# Fitting a minibinder to a BLUF domain

How can a small protein grip a surface that mixes exposed backbone, greasy side chains and charges? Each polar group it buries needs a partner to replace water, and each hydrophobic patch needs a matching shape. Here that surface consists of loops and a helix of a BLUF domain-containing protein from Bradyrhizobium japonicum.

Target sequence: MPGKIVFQVLYTSEAGYAFTRDDLALLLAGARRRNAAVDLTGMLVFAQNLFLQVLEGRAEDVLATFARIEVDSRHKNITTLFRGNAPAGRLFAEWAMGFQLIADADDLPAGLVRVHERINLAQFDHLSALEFLSACQRSLAPA

Starting binder, 78 residues: SITFEDIWVKLDEPRGRIGAILPGNQSRKRKEIYREVTKDKIHVIFQLPSGQKIEVIFDKKTRILSVTLDGKTKKIKV

Predicted starting complex, target first:
């Protein structure tokens, strides 16, 4: 029904330093506040000091937000997996920023099983990253 | 070729399905070459373009997922 074109940026990065849970909470709270102000949505996964993130919304707002991320000292070695009109529309609409921390001791959501303790969020291409992020988002929503 | 560190398993027990999320385009290029679903287990084998095979068995009674790659098996309690 919404006929609006959705722009999407999908990227991986390294945390600029060894992130604590408090560092993550501050980053997430800021991202959620800024995204809500301009109708951005997305999903963020953090594991073993790596980020995987997708942002969706109006192109100018997504690009301005990504430009801020590119100069934010909390991110380094940013690799852009996709930047453009989202081919399937808005996929991550439920949250201004959905969030999944994957730690050694944390239970994974139902239906997603980690085979090995080492996690490499940088392994994905555009489509496999979206598949992974969608699986994480589905685990946050009712089955 | 992939290693165990590269494999995420998607388990859809109600639908009797097992999938995999793999590096790069290998998720899309994997082929399911075997599938058996019984009341006690879900068993699939995927073949990758490299010739590698990923064998996944979910035992519904024990809740153990077994993943075999290159002759080695890892077991995960689900």
């Amino acid at each position: 029904m919404p006929g609006k074109i959705v722009f999407q940026v999908l990227y991986t990065s390294e945390a600029g330093y060894a992130f604590t849970r408090d560092d993550l909470a501050l980053l997430l709270a800021g991202a959620r506040r800024r995204n809500a102000a301009v109708d951005l949505t997305g999903m963020l996964v953090f594991a073993q000091n790596l980020f995987l993130q997708v942002l969706e919304g109006r192109a100018e707002d997504v690009l301005a937000t990504f430009a801020r991320i590119e100069v934010d000292s909390r991110h380094k070695n940013i690799t852009t997996l996709f930047r453009g009109n989202a081919p399937a529309g808005r996929l991550f609409a439920e949250w201004a920023m959905g969030f999944q921390l994957i730690a050694d001791a944390d239970d994974l959501p139902a239906g997603l099983v980690r085979v090995h303790e080492r996690i490499n969020l940088a392994q994905f291409d555009h489509l496999s990253a979206l598949e992974f992020l969608s699986a994480c988002q589905r685990s946050l929503a009712p089955a | 070729s992939i290693t165990f560190e590269d494999i995420w398993v998607k388990l859809d027990e109600p639908r009797g399905r097992i999938g995999a999320i793999l590096p790069g385009n290998q998720s899309r290029k994997r082929k399911e070459i075997y599938r058996e679903v019984t009341k006690d287990k879900i068993h699939v084998i995927f073949q990758l373009p490299s010739g590698q095979k990923i064998e996944v068995i979910f035992d519904k009674k024990t809740r153990i997922l077994s993943v075999t790659l290159d002759g080695k098996t890892k077991k995960i309690k689900v």

All structures and binding outcomes here come from computer prediction, not from experiment. Substitutions are always in the binder, and residues numbered above 100 are the target's. Each design is compared with the working design, initially the starting binder, and its substitutions are dropped unless stated otherwise.

## E5->D and D6->E

E5 touches H116 and forms a salt bridge with R118, while D6 hydrogen-bonds to Q123 through backbone. Is exchanging these acids worth pursuing?

Prediction: Not for binding, which is about unchanged. The shorter D5 loses R118, but E6 keeps its bond and I7 gains one to H116, perhaps compensating.

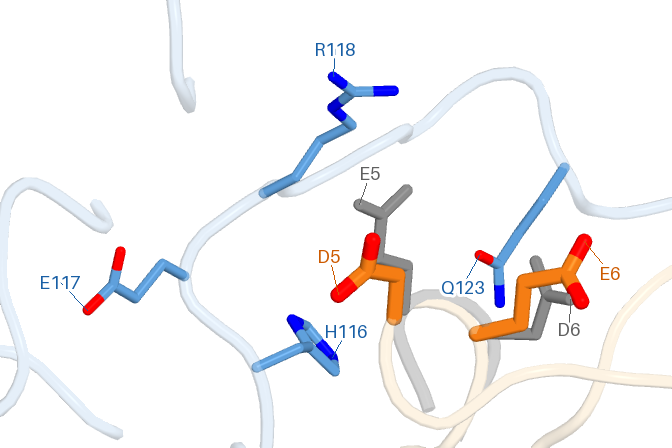
E5->D and D6->E near H116, R118 and Q123, with old side chains gray, new ones orange and target residues blue. Dashes in these pictures mark polar contacts in a single prediction; the description keeps to bonds found in a majority of the models.

## F4->Y, I21->L and G24->A

F4 rests on V115, I21 meets F124, E131 and F132, and G24 hydrogen-bonds to Q123 and S128. Is this design a downgrade?

Prediction: Yes, a large one. Y4 still meets V115, but L21 loses F132 and A24 loses both bonds. A poorer fit along the target helix may be responsible.

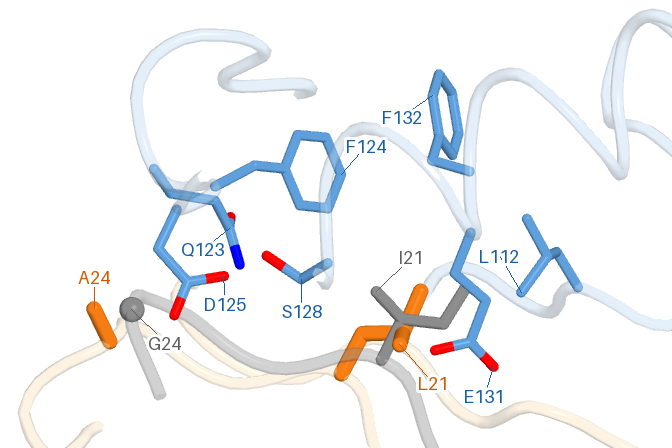
I21->L and G24->A near Q123, F124, S128 and F132.

## D6->T, L11->N and L22->Y

D6 bonds to Q123, L11 pairs its backbone with G111, and L22 grazes Q123, F124 and S128. Does binding stay intact?

Prediction: No, it is severely impaired. The binder cannot be placed reliably, so its contacts are unknown. Polar asparagine may unsettle the pairing strand.

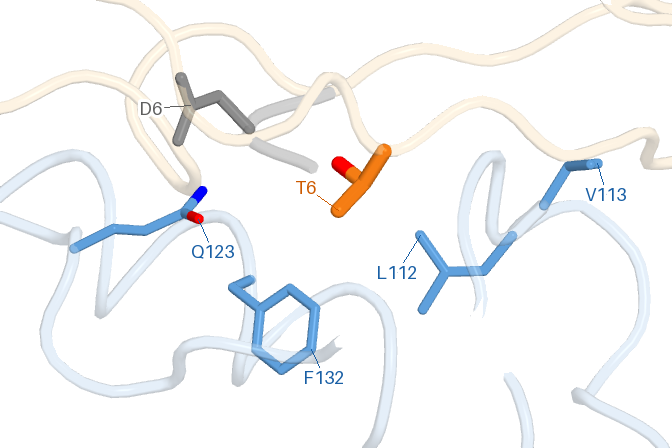
D6->T, overlaid on the earlier pose, near Q123.

## K10->Q, K74->R and I76->V

K10 forms a salt bridge with E131 but lies near positive R138. K74 touches V115 and H116, and I76 touches V113 and V115. Is affinity gained or lost?

Prediction: It is gained, and this becomes the working design. Neutral Q10 gives up both the bridge and the repulsion. R74 hydrogen-bonds to the V115 backbone, V76 keeps V115, and V9 now packs against V113. Either the relieved repulsion or the new contacts could help.

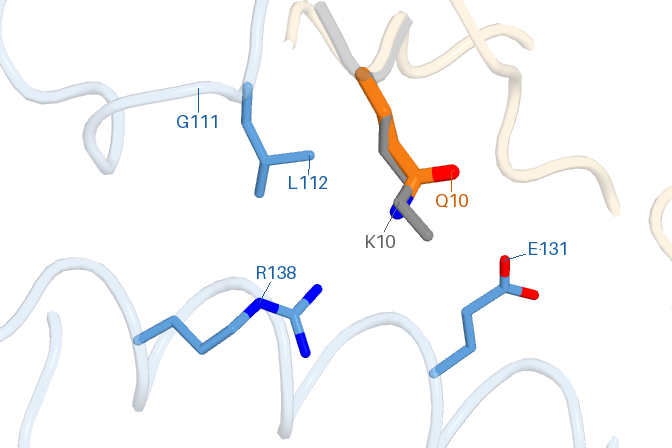
K10->Q near E131 and R138.

## L65->F and V76->I

L65 lies against V113, and V76 against V115. Are larger side chains worth pursuing?

Prediction: No, binding is much worse. F65 holds V113 and I76 reaches both valines, but V9 and R74 lose their packing on them. Extra bulk may displace these neighbours.

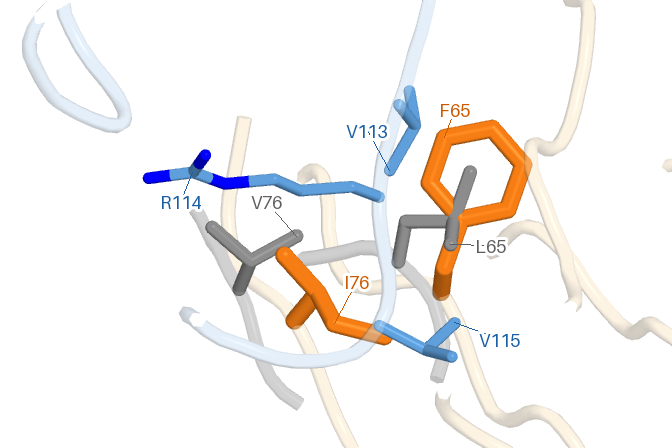
V76->I and L65->F near V113 and V115.

## G24->N and R28->L

G24 begins with bonds to Q123 and S128, while R28 touches L127 and forms a salt bridge with D125. Is this pair a downgrade?

Prediction: No, an upgrade, and the new working design. N24 bonds to D125 through backbone, and L28 keeps only L127. Elsewhere, E5 and I7 gain backbone hydrogen bonds to R114, and E5 another to Q123, suggesting that the binder seats better overall.

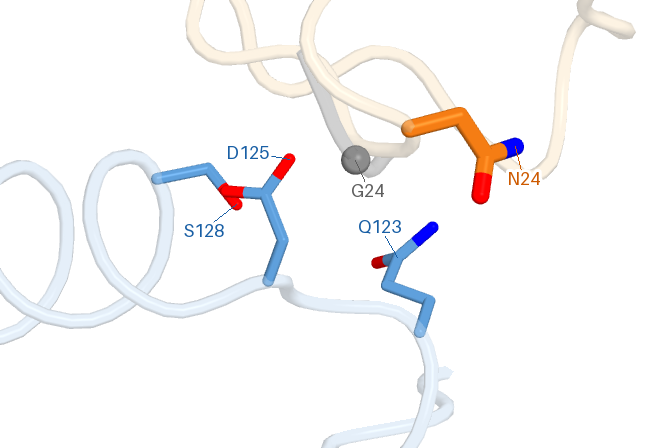
G24->N near Q123, D125 and S128.

## F4->Y, I21->F and N24->H

F4 touches V115, I21 nestles among F124, S128, E131 and F132, and N24 bonds to D125. Do these substitutions leave binding intact?

Prediction: No, they impair it greatly, and no dependable pose emerges. F21 may crowd the helix, although Y4 also features in an earlier large loss.

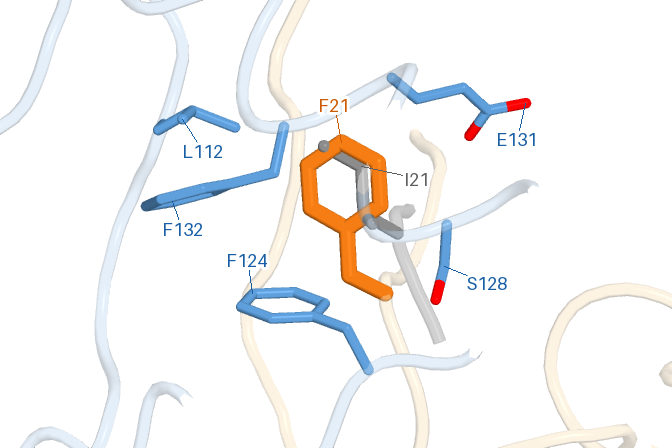
I21->F near F124, S128, E131 and F132.

## Q10->L, G16->N and R30->A

Q10 brushes several residues, including L112 and E131. R30 grazes E131, and G16 has no stable contact. Does this design gain or lose affinity?

Prediction: It loses affinity. L10 packs against L112 and E131, while N16 and A30 make no lasting contact. E5 and W8 lose hydrogen bonds to Q123, and R74 one to H116, which may outweigh the added packing.

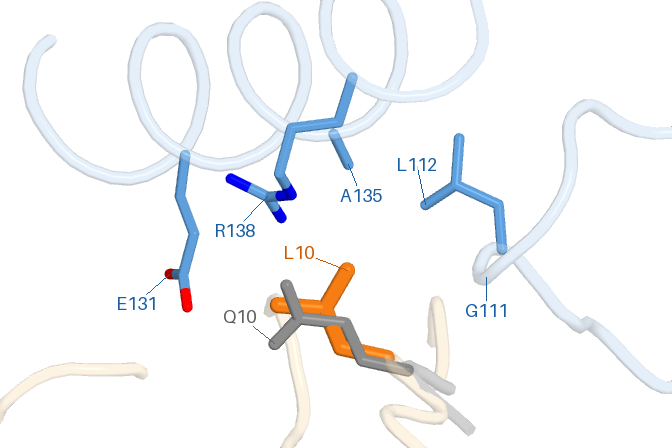
Q10->L near L112, E131 and R138.

## D6->N and L28->I

D6 now only skims Q123, and L28 rests on L127. Is this pair worth pursuing?

Prediction: No, it binds far worse. N6 still skims Q123, but I28 largely leaves L127. The E5 bridge to R118 and the E5 and I7 bonds to R114 vanish, suggesting effects beyond the substituted sites.

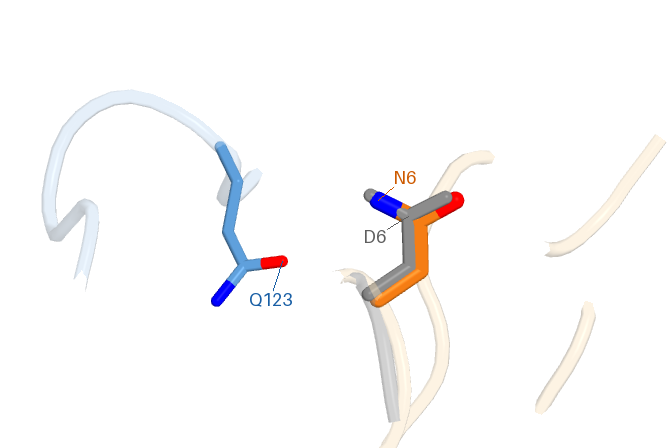
D6->N near Q123.

## N24->M and S27->D

N24 hydrogen-bonds to D125, and S27 to E131. Should this design count as a downgrade?

Prediction: Yes, a downgrade. M24 keeps the backbone bond and packs against D125 and L127, while L28 loses L127. D27 loses E131, plausibly because the two acids repel.

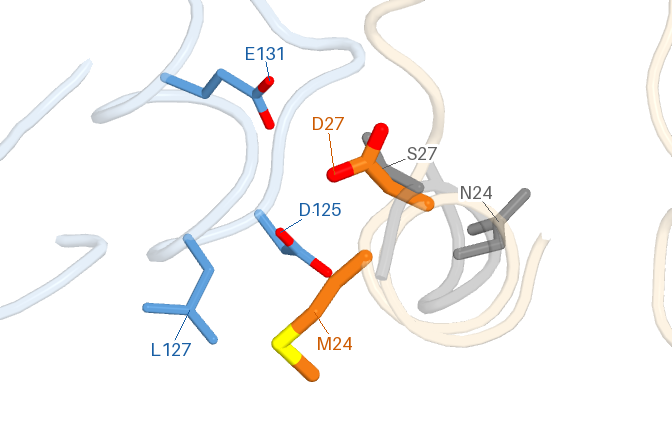
N24->M and S27->D near D125, L127 and E131, with the old binder overlaid on the new pose.

## F4->L and Q10->F

F4 covers V115, and Q10 sits loosely near L112, E131 and R138. Does binding survive?

Prediction: It is badly impaired, with no trustworthy pose. Leucine may cover V115 less well, or phenylalanine may suit the charged surroundings poorly.

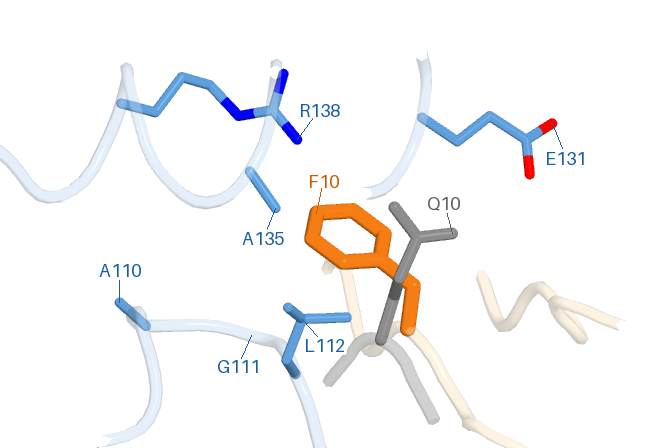
Q10->F near L112, E131 and R138.

## W8->E, V9->W and Q10->F

W8 packs among L108, L112, R114, I119, F124 and F132 and hydrogen-bonds to Q123. V9 pairs with the V113 backbone, and Q10 makes only glancing contacts. Is affinity gained or lost?

Prediction: Much is lost, and the binder's position is uncertain. Burying an acid in a mostly hydrophobic pocket is probably costly, though the other substitutions may contribute.

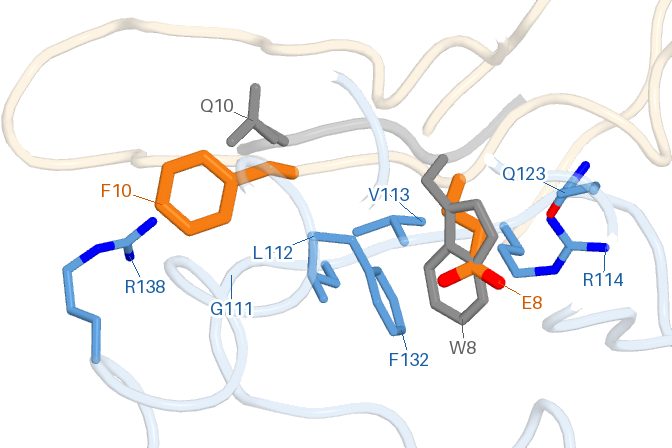
W8->E and Q10->F, overlaid on the earlier pose, near L112, R114 and F132.

## W8->F, R30->P and Y34->F

W8 fills its pocket, R30 grazes E131, and Y34 has no stable target contact. Is this design worth pursuing?

Prediction: No, it binds much worse. F8 keeps most pocket contacts but misses I119 and, lacking the indole NH, cannot donate a bond to Q123. P30 and F34 make no lasting contact, though proline could disturb the binder's fold.

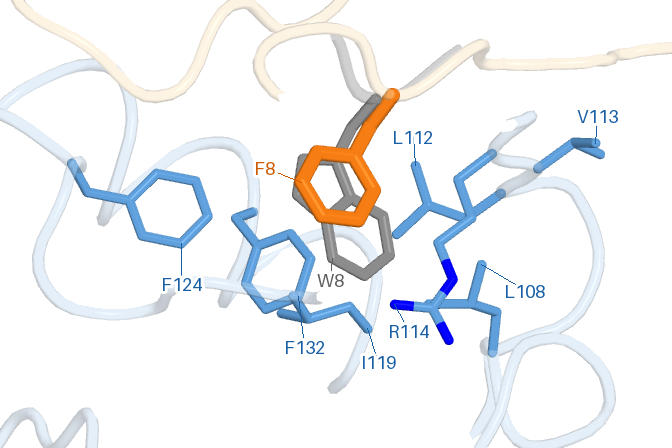
W8->F near L108, L112, I119 and F132.

## W8->Y, V9->I and N25->K

W8 spans the pocket from L108 to F132, V9 pairs with V113, and N25 bonds to D125 through backbone. Is this a downgrade?

Prediction: Yes, a steep one. I9 and K25 keep their predecessors' contacts. Y8 retains the Q123 bond and touches H116 but loses L108 and L112, suggesting that a single ring cannot fill the pocket.

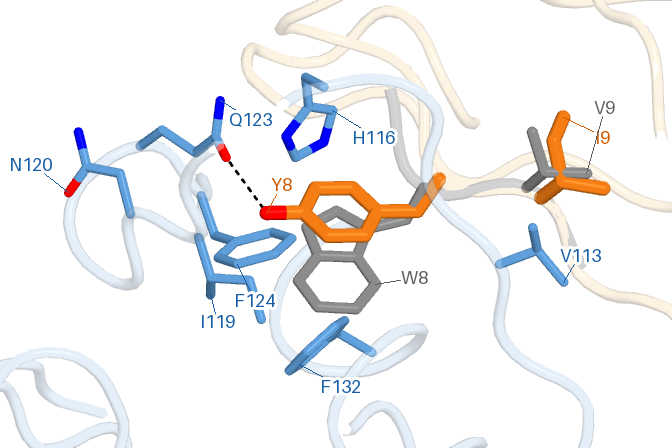
W8->Y and V9->I near V113, H116, Q123 and F132.

## D6->E, L11->D and L22->N

D6 skims Q123, L11 pairs with G111 and packs against V113, and L22 skims S128. Is binding left intact?

Prediction: No, it falls sharply, and no credible pose is found. E6 is tolerated in the first design, so suspicion falls on replacing the leucines with polar residues.

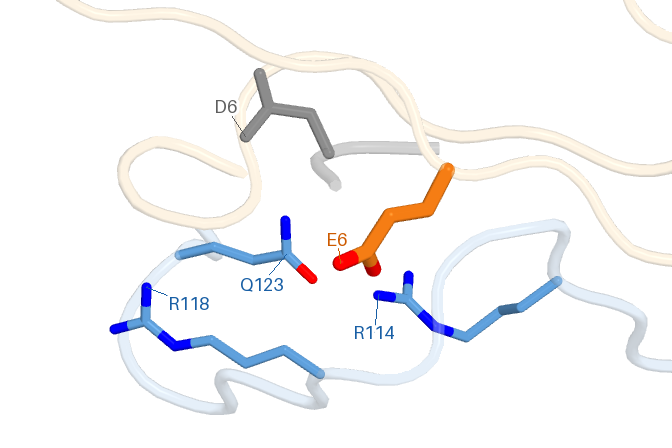
D6->E, overlaid on the earlier pose, near R114, R118 and Q123.

## Q10->V, L22->Y and V78->W

Q10 and L22 touch the target lightly, while V78 rests on V113. Does affinity rise or fall?

Prediction: It falls a long way, and the pose is unresolved. W78 might crowd V113, but Y22 also appears in another design without a reliable pose, leaving the cause open.

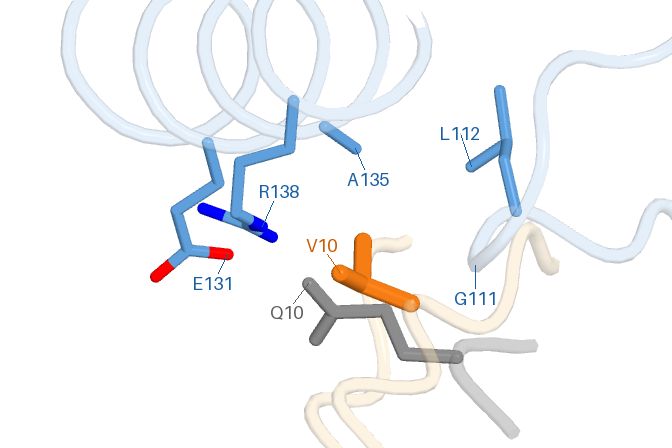
Q10->V near L112, E131 and R138.

## E5->A, I7->M and R74->M

E5 contacts R114, H116, R118 and Q123. I7 bonds to R114, and R74 touches V115 and hydrogen-bonds to H116. Are these substitutions worth pursuing?

Prediction: No, binding is worse. The backbone bonds to R114 and packing on V115 and H116 remain. A5 loses R118 and Q123, and M74 loses its bond to H116, so these polar links probably help.

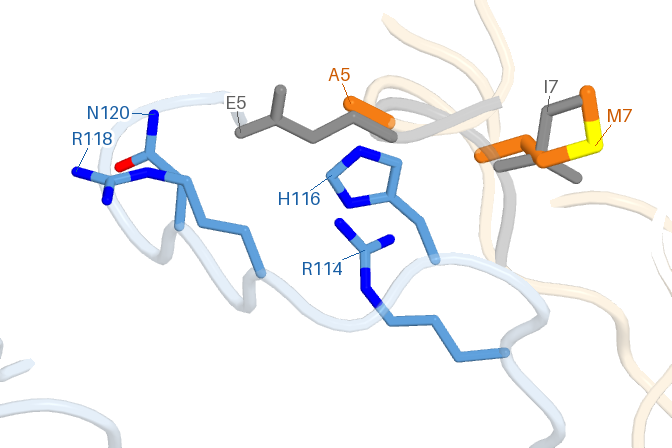
E5->A and I7->M near R114, H116 and R118.

## A20->L, L28->R and K72->E

A20 grazes E131, L28 lies on L127, and K72 has no stable target contact. Is this design a downgrade?

Prediction: No, an upgrade, and it becomes the working design. L20 and E72 add no firm contacts, and N25 loses its bond to D125. R28 restores the D125 salt bridge while keeping L127, the likeliest source of the gain. The earlier improvement may therefore owe more to N24 than to L28.

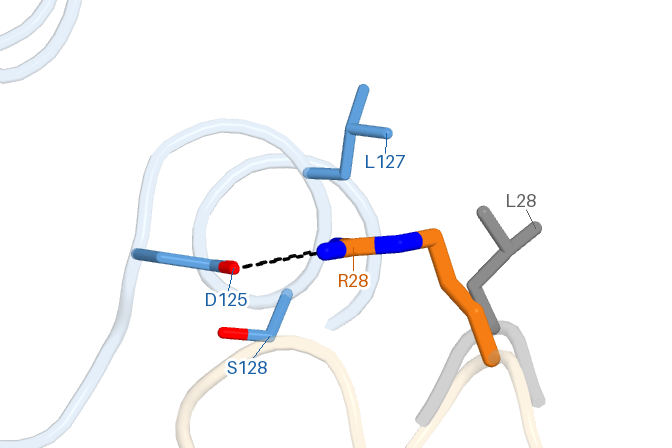
L28->R near D125 and L127.

## E5->D, W8->L and V9->N

E5 forms its bridge with R118, W8 occupies the pocket, and V9 pairs with and packs against V113. Does binding remain intact?

Prediction: No, it is greatly weakened, with no reliable placement. D5 is tolerated earlier, so an underfilled pocket or a destabilized strand seems more likely.

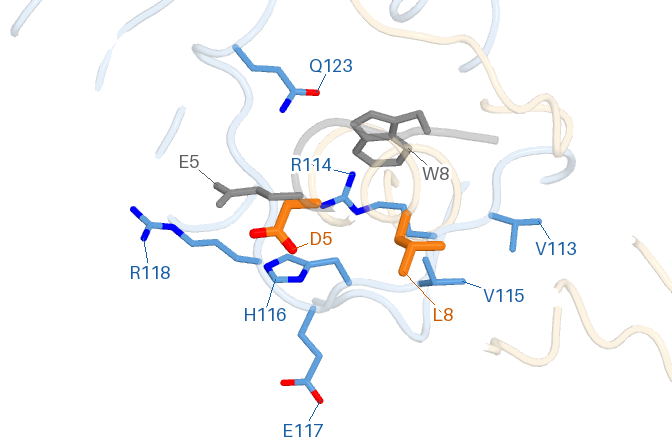
W8->L and E5->D, overlaid on the earlier pose, near R114, R118 and Q123.

## What this target wants

The best design overall comes from the A20->L, L28->R and K72->E step. It has a confidently modelled interface and is predicted to bind far better than the starting binder. Its net substitutions are K10->Q, A20->L, G24->N, K72->E, K74->R and I76->V.

Final binder: SITFEDIWVQLDEPRGRIGLILPNNQSRKRKEIYREVTKDKIHVIFQLPSGQKIEVIFDKKTRILSVTLDGETRKVKV

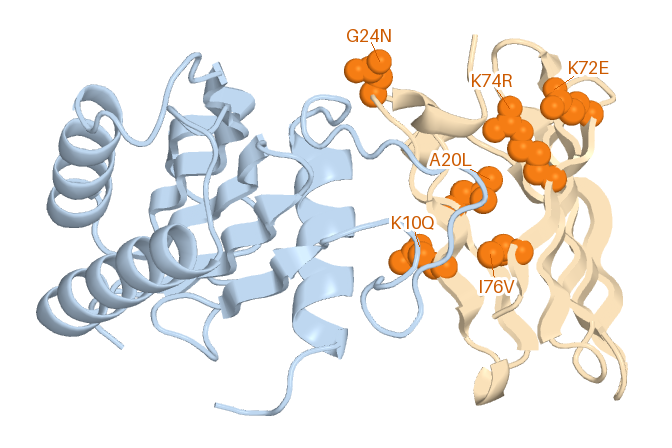
The whole final complex, with target pale blue, binder pale orange and side chains that differ from the start as orange spheres.

The predictions favor a binder strand whose V9 and L11 pair with the target backbone at V113 and G111, while W8 fills the neighbouring hydrophobic pocket and bonds to Q123. Around it, they favor I21 against F124 and F132, and a nonpolar cover for V113 and V115 from F4, L65, V67, V76 and V78.

At the rim, they favor matched polar partners: E5 for R118, S27 for E131, R28 for D125 and R74 for H116. Neutral Q10 and N24 both arrive in improved designs, although neither keeps a firm contact in the final model.

They argue against replacing W8, making position 11 polar, placing an acid at 27, or adding bulk at 21, 65 or 78. Because every design combines substitutions, these preferences for individual positions remain inferences.